# A minibinder against a Bacillaceae cytochrome C biogenesis protein

Target, cytochrome C biogenesis protein: MKFEYVKFEVLLPEDYIVPLRNEWNKYGYITVGDYDHVVSYSETKGYWRPLEASNPFEGKTGNIANGSKCKMEFKTPFENIEEVKTIIKSIHPYEEPIINVVPLLS

Starting minibinder: DTAPFDELEDLLLNGPPDARVLARFRDILSENLSKEYRREIFKVVRKYVKAVFSGGDPDSPEVRRYRARLLAQLRAVRARLEQ

Predicted starting complex, target first:
Amino acid sequence: MKFEYVKFEVLLPEDYIVPLRNEWNKYGYITVGDYDHVVSYSETKGYWRPLEASNPFEGKTGNIANGSKCKMEFKTPFENIEEVKTIIKSIHPYEEPIINVVPLLS
Amino acid sequence: DTAPFDELEDLLLNGPPDARVLARFRDILSENLSKEYRREIFKVVRKYVKAVFSGGDPDSPEVRRYRARLLAQLRAVRARLEQ
């Protein structure tokens, strides 16, 4: 089965939302119909523990951390996946950001 | 091995400060440097990225300052590894 669209979900600190939105929009990856800059985000709370091999932006290795993050999400054509990921990698403060790519039926 | 440092410095000095160049820069760091050296360099990388993508001037004094700090860090790490 071939999918035309995917949904991206990216967890990140709030300060990085606007830079990421702007860079994606520069290349037309977040245009829906007659609107551009089309992205949603929500505040989330979570836990994490940086393991010894990590290079954490937040928290300390060995300690369970708790805090607020944001989740950005938007729809984009399937062919944009790799370029969207490249932009996330360039801007996101984590070495290994959490990025979910979910295929869409519609 | 000093070949990764040649590419890292080239990307900072001669590449445009855009998403593709910065993504490549971060890949080279992750693939070639130990966690200890990466941690300190990434602290400055994050500030450089924020400066590059938060304003409209890719050649602002702030961008230039963090680029210079990154170059100095890379050269210091390179020198230590050649010991």

All structures and changes in binding described here were predicted by computation, not observed in experiments.

## Helices 2 and 3 at the target's P93–E95 loop

The first candidate, S30→L in binder helix 2, was predicted to bind better than the starting design. Serine had only grazed target E95, whereas leucine rested against it, although binder A23 lost contact with target K89. Glutamate has a nonpolar stretch below its charged tip, which leucine may have covered. This candidate became the incumbent, the design to beat.

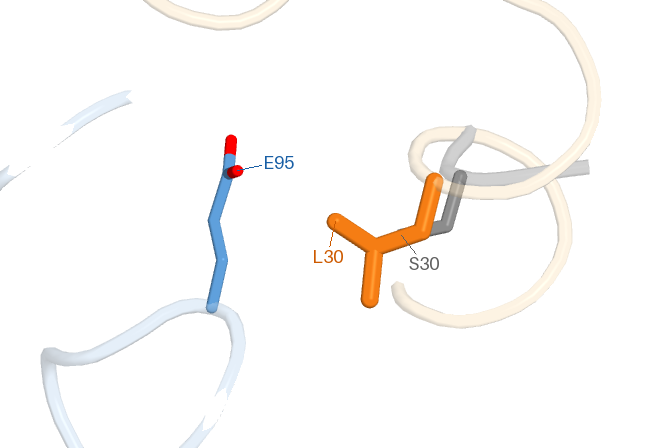
S30→L beside target E95, with the old side chain in gray, the new one in orange and target residues in blue. Throughout, dashed lines are the polar contacts of just the one model drawn; a bond that most other predictions lack is treated as absent in the text.

With R46→K in binder helix 3, the modelled interaction got weaker. Arginine had lain against target F57 and P93 and hydrogen-bonded to the P93 backbone. Lysine kept only the F57 contact, suggesting that positive charge alone was not enough here. R46 stayed.

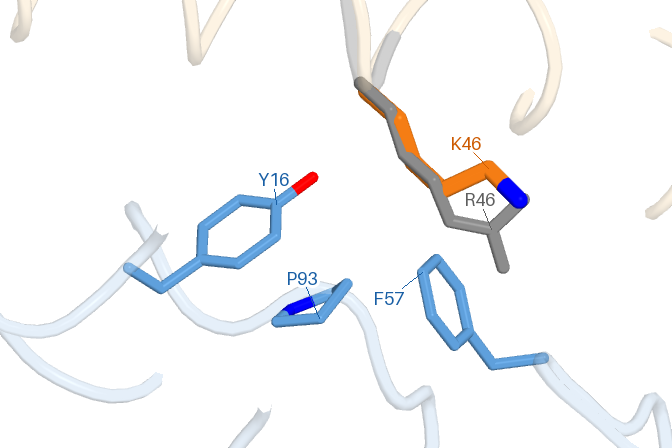
R46→K with target Y16, F57 and P93.

## The rim at target T86 and N55

R20→P, in binder helix 2, was expected to enhance affinity and was carried forward. It exchanged a salt bridge to target E83 for packing against target T86. Exposed salt bridges often contribute little, and proline's rigid ring may have steadied this part of the helix while supplying a compact contact.

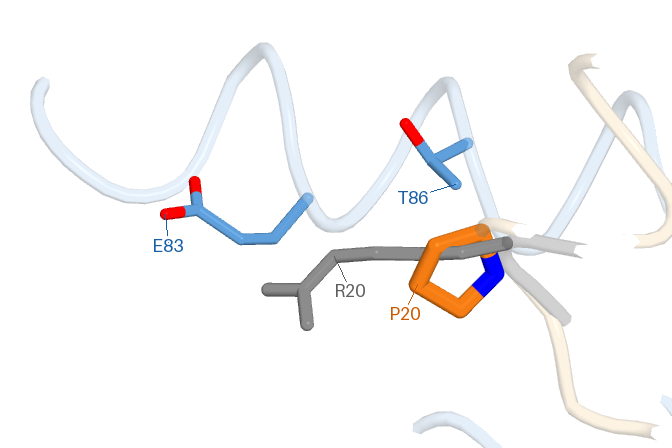
R20→P with target E83 and T86.

The substitution R39→S in binder helix 3 ranked worse and was dropped. The long arginine had leaned on target N55, which serine scarcely reached, and binder R46 also lost its packing with target P93. Shortening the side chain probably loosened the helix against both target loops.

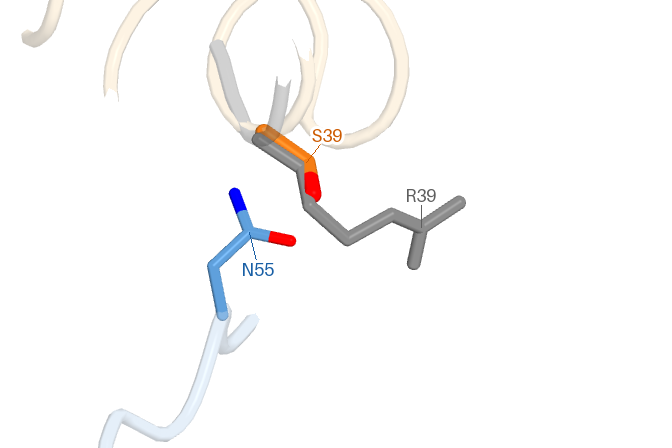
R39→S beside target N55.

## The target's helices and the F57/P93 patch

R46→K, tried on the incumbent that now held P20, was predicted to bind far worse. Lysine touched both target F57 and P93 this time but again lacked the hydrogen bond to the P93 backbone. Binder K35 also lost its packing and backbone hydrogen bond with target N55, which may explain the larger penalty. Arginine was retained.

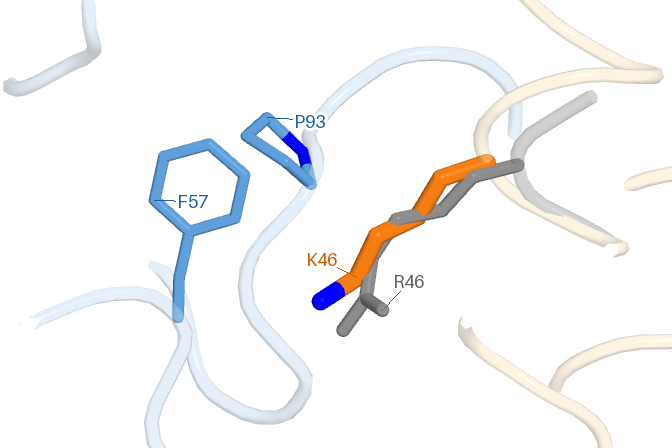
R46→K with target F57 and P93.

The combination A19→P/K50→F/Y66→L was predicted to stabilize the complex, and all three substitutions were kept. In binder helix 2, P19 preserved alanine's contact with target I87 and added target E23. In helix 3, K50 had no stable partner in the incumbent, whereas F50 settled against target D15 and Y16. Position 66, in helix 4, made no lasting target contact before or after, and binder F53 lost touch with target S90. The added packing plausibly helped, but no single substitution could be credited.

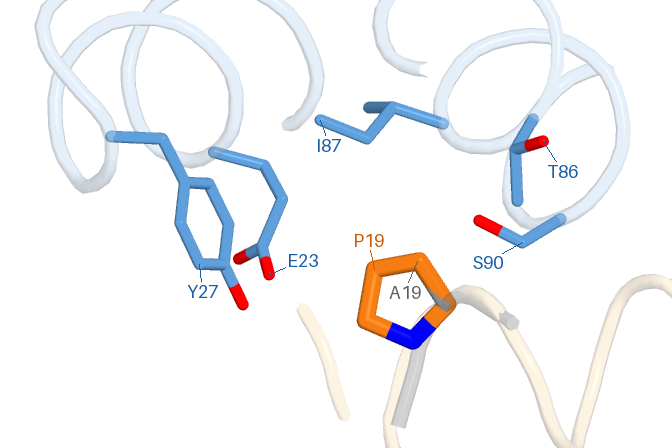
A19→P among target E23, Y27, T86, I87 and S90.

P20→K/A23→E/R46→M ranked far worse, leaving the incumbent in place. The candidate could not be placed reliably on the target, so its contacts were unknown. Binder P20 and A23 had only brushed the target, while R46 had engaged target F57 and P93. Methionine's side chain cannot donate arginine's hydrogen bond, making it a plausible contributor, although its effect was not separated from the others.

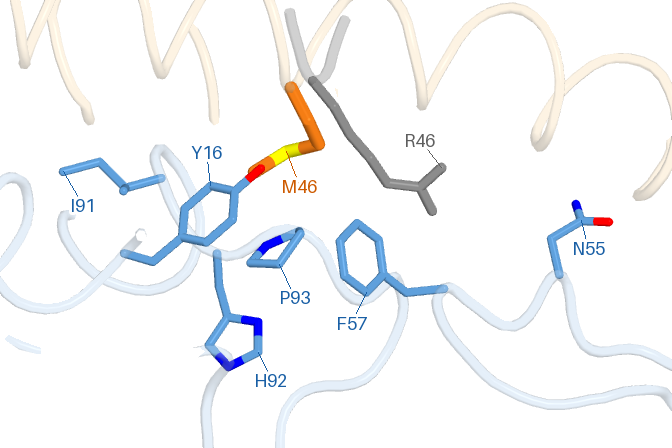
R46→M, with the candidate laid onto the incumbent's pose, near target F57, H92 and P93.

## Around target P93, E95 and E96

L30→R was expected to reduce affinity and was not adopted. Although target E95 and E96 are acidic, arginine formed no salt bridge and simply lay against E95, as leucine had. Binder R26 lost its hydrogen bond to the E95 backbone and its packing with target K89, engaging target S90 instead. S90 also gained a contact with binder A23 and lost one with binder L22. A second arginine one turn from R26 may have disturbed its position.

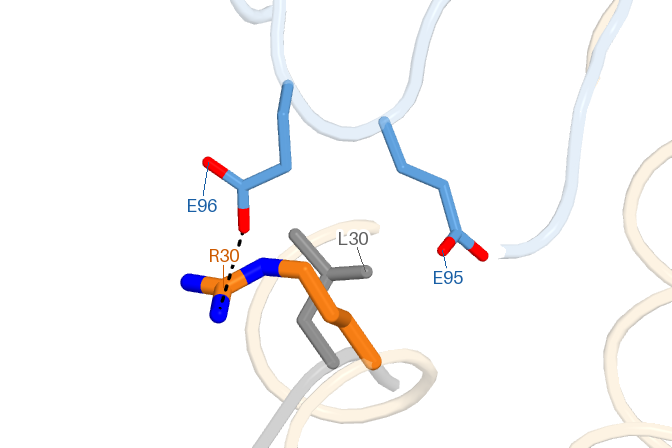
L30→R with target E95 and E96.

On this incumbent, R46→K made the modelled interaction weaker and was set aside. Packing with target F57 and P93 survived, and the only contact lost was the hydrogen bond to the P93 backbone. That loss was common to each lysine candidate at this position, which suggested that arginine's reach and hydrogen-bonding geometry mattered.

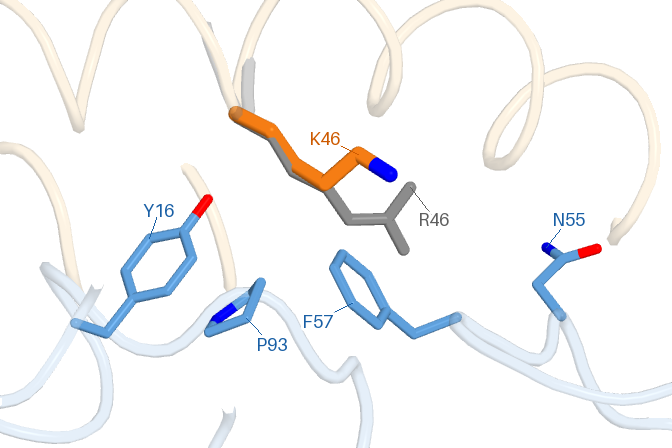
R46→K among target Y16, N55, F57 and P93.

The candidate with L30→K was predicted to bind worse, so leucine remained. Lysine traded packing against target E95 for a salt bridge with target E96. As with arginine at this position, binder R26 lost its bond to the E95 backbone, and target S90 met binder A23 and R26 instead of L22. The new charge pair apparently did not repay those losses.

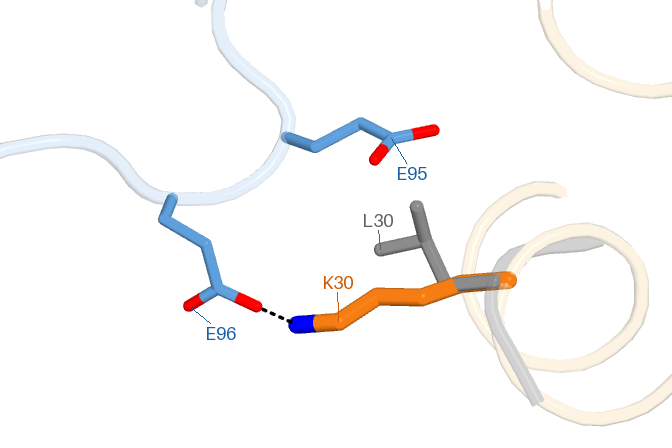
L30→K with target E95 and E96.

R26→M/L30→N/S54→M ranked far worse and was discarded. No dependable bound arrangement emerged. In the incumbent, binder R26 had hydrogen-bonded to the backbone of target H92, Y94 and E95, L30 had covered E95, and binder S54 had just skimmed target P19. Removing the arginine's bonds seemed the likeliest cause, but this candidate alone could not establish that.

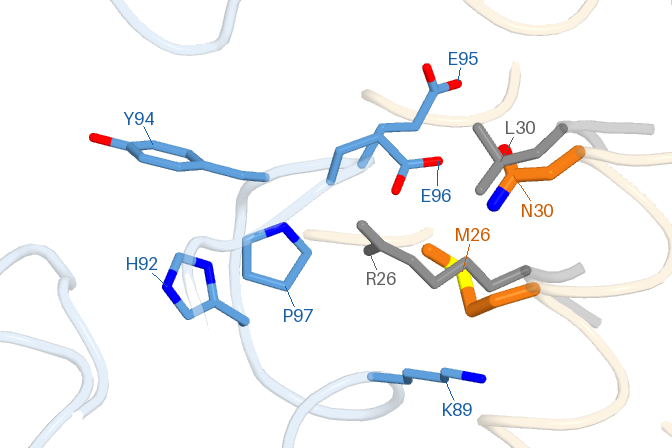
R26→M/L30→N with target K89, H92, Y94, E95, E96 and P97.

## Helix 2 along target E83–S90

P19→A/P20→R/L30→K was predicted to destabilize the complex greatly, and the incumbent stood. Binder A19 kept target I87 but lost target E23, while R20 regained its salt bridge to target E83. K30 paired with target E96 and hydrogen-bonded to the E95 backbone, whereas binder R26 lost its own bond there and again shifted from target K89 to S90. The penalty exceeded that of L30→K alone, suggesting that one or both prolines were useful.

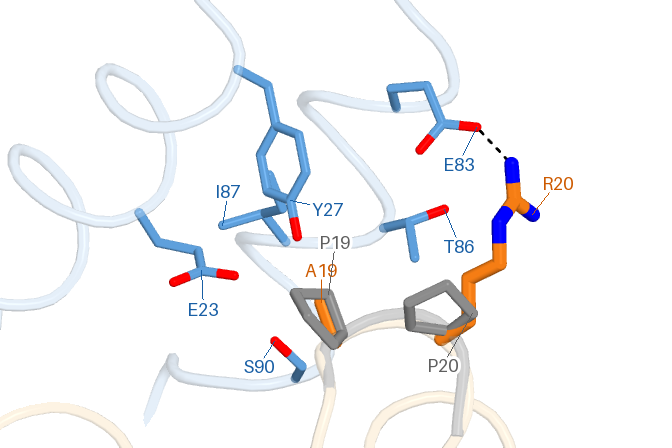
P19→A/P20→R near target E23, E83, T86 and I87.

With A23→E alone, the design ranked worse, and alanine was kept. Alanine had made only glancing contacts with target T86, K89 and S90. Glutamate hydrogen-bonded to T86 and formed a salt bridge with K89, but binder D27 lost its own bridge to that lysine. The substitution may therefore have merely moved a charge pair while placing two acidic side chains one turn apart.

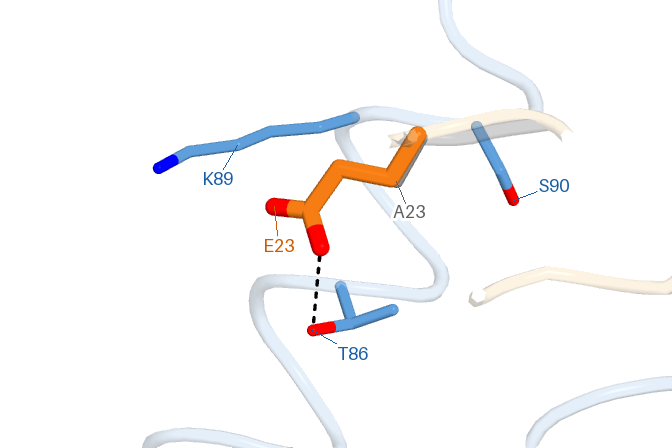
A23→E with target T86, K89 and S90.

## Both helices against target K89–E95

F42→L, in binder helix 3, was expected to reduce affinity and was not kept. Both side chains lay against target E95, so the contacts did not explain the difference. The broad aromatic ring may simply have filled the space better.

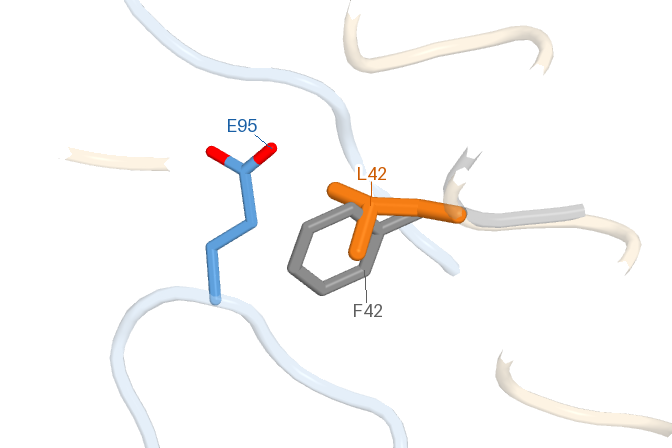
F42→L beside target E95.

R26→M by itself ranked far worse and was rejected. Without the arginine, the model found no convincing placement for the binder. Methionine is also long and flexible, but its side chain cannot donate hydrogen bonds to the backbone of target H92, Y94 and E95. This isolated substitution supported the inference that R26 anchored the interface.

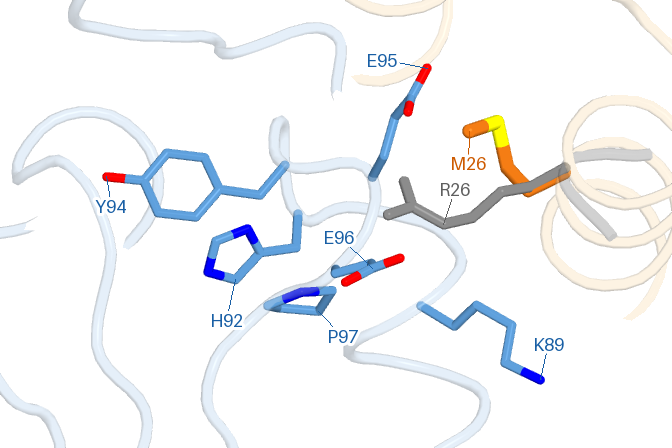
R26→M, with the candidate laid onto the incumbent's pose, near target K89, H92, Y94 and E95.

With V45→W in binder helix 3, the modelled interaction got stronger, and the candidate became the incumbent. Valine had made no persistent target contact, while the larger tryptophan reached target S90. Packing also appeared between binder A23 and target S90, binder R38 and target E95, and binder F42 and target Y94. The indole ring probably filled a gap and helped its neighbours settle.

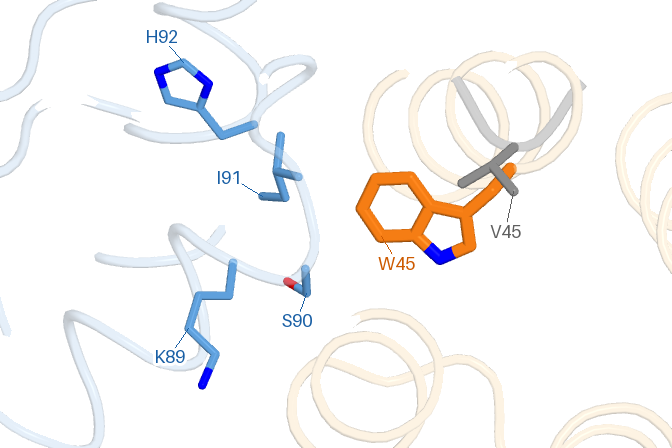
V45→W with target K89, S90, I91 and H92.

## The whole interface

The best design carried A19→P/R20→P/S30→L/V45→W/K50→F/Y66→L. It ranked far better than the start, and its interface was predicted with confidence.

Final sequence: DTAPFDELEDLLLNGPPDPPVLARFRDILLENLSKEYRREIFKVWRKYVFAVFSGGDPDSPEVRRLRARLLAQLRAVRARLEQ

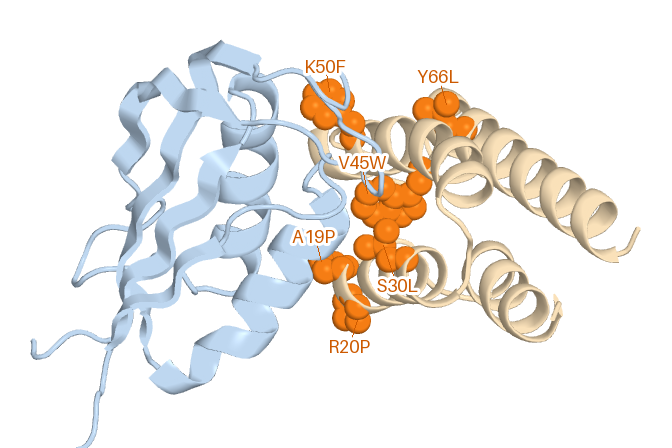
The final complex, with the target in pale blue, the binder in pale orange and side chains that differ from the start as orange spheres.

The predictions favored arginine at binder positions 26 and 46, where it hydrogen-bonded to the backbone of the target's H92–E95 loop. Methionine could not replace R26, nor could lysine replace R46. Around these anchors they favored nonpolar bulk: leucine at 30 and phenylalanine at 42 against target E95, and tryptophan at 45 against target S90.

Toward the edges, the preferred binder residues were proline at 20, a small alanine at 23 and a long arginine at 39 to reach target N55. Binder P19 and F50 added packing against the target's helices, though neither was tested alone. Binder D27 and R38 formed salt bridges with target K89 and E95, respectively, K35 held the target's E52–N55 loop, and L22 and F53 met target S90, but none of these was varied.

The predictions argued against replacing the anchoring arginines, shrinking the side chains at 39 and 42, or adding charge merely to match a nearby target residue. Lysine or arginine at 30 and glutamate at 23 looked complementary, yet each cost an existing polar contact and was predicted to weaken binding.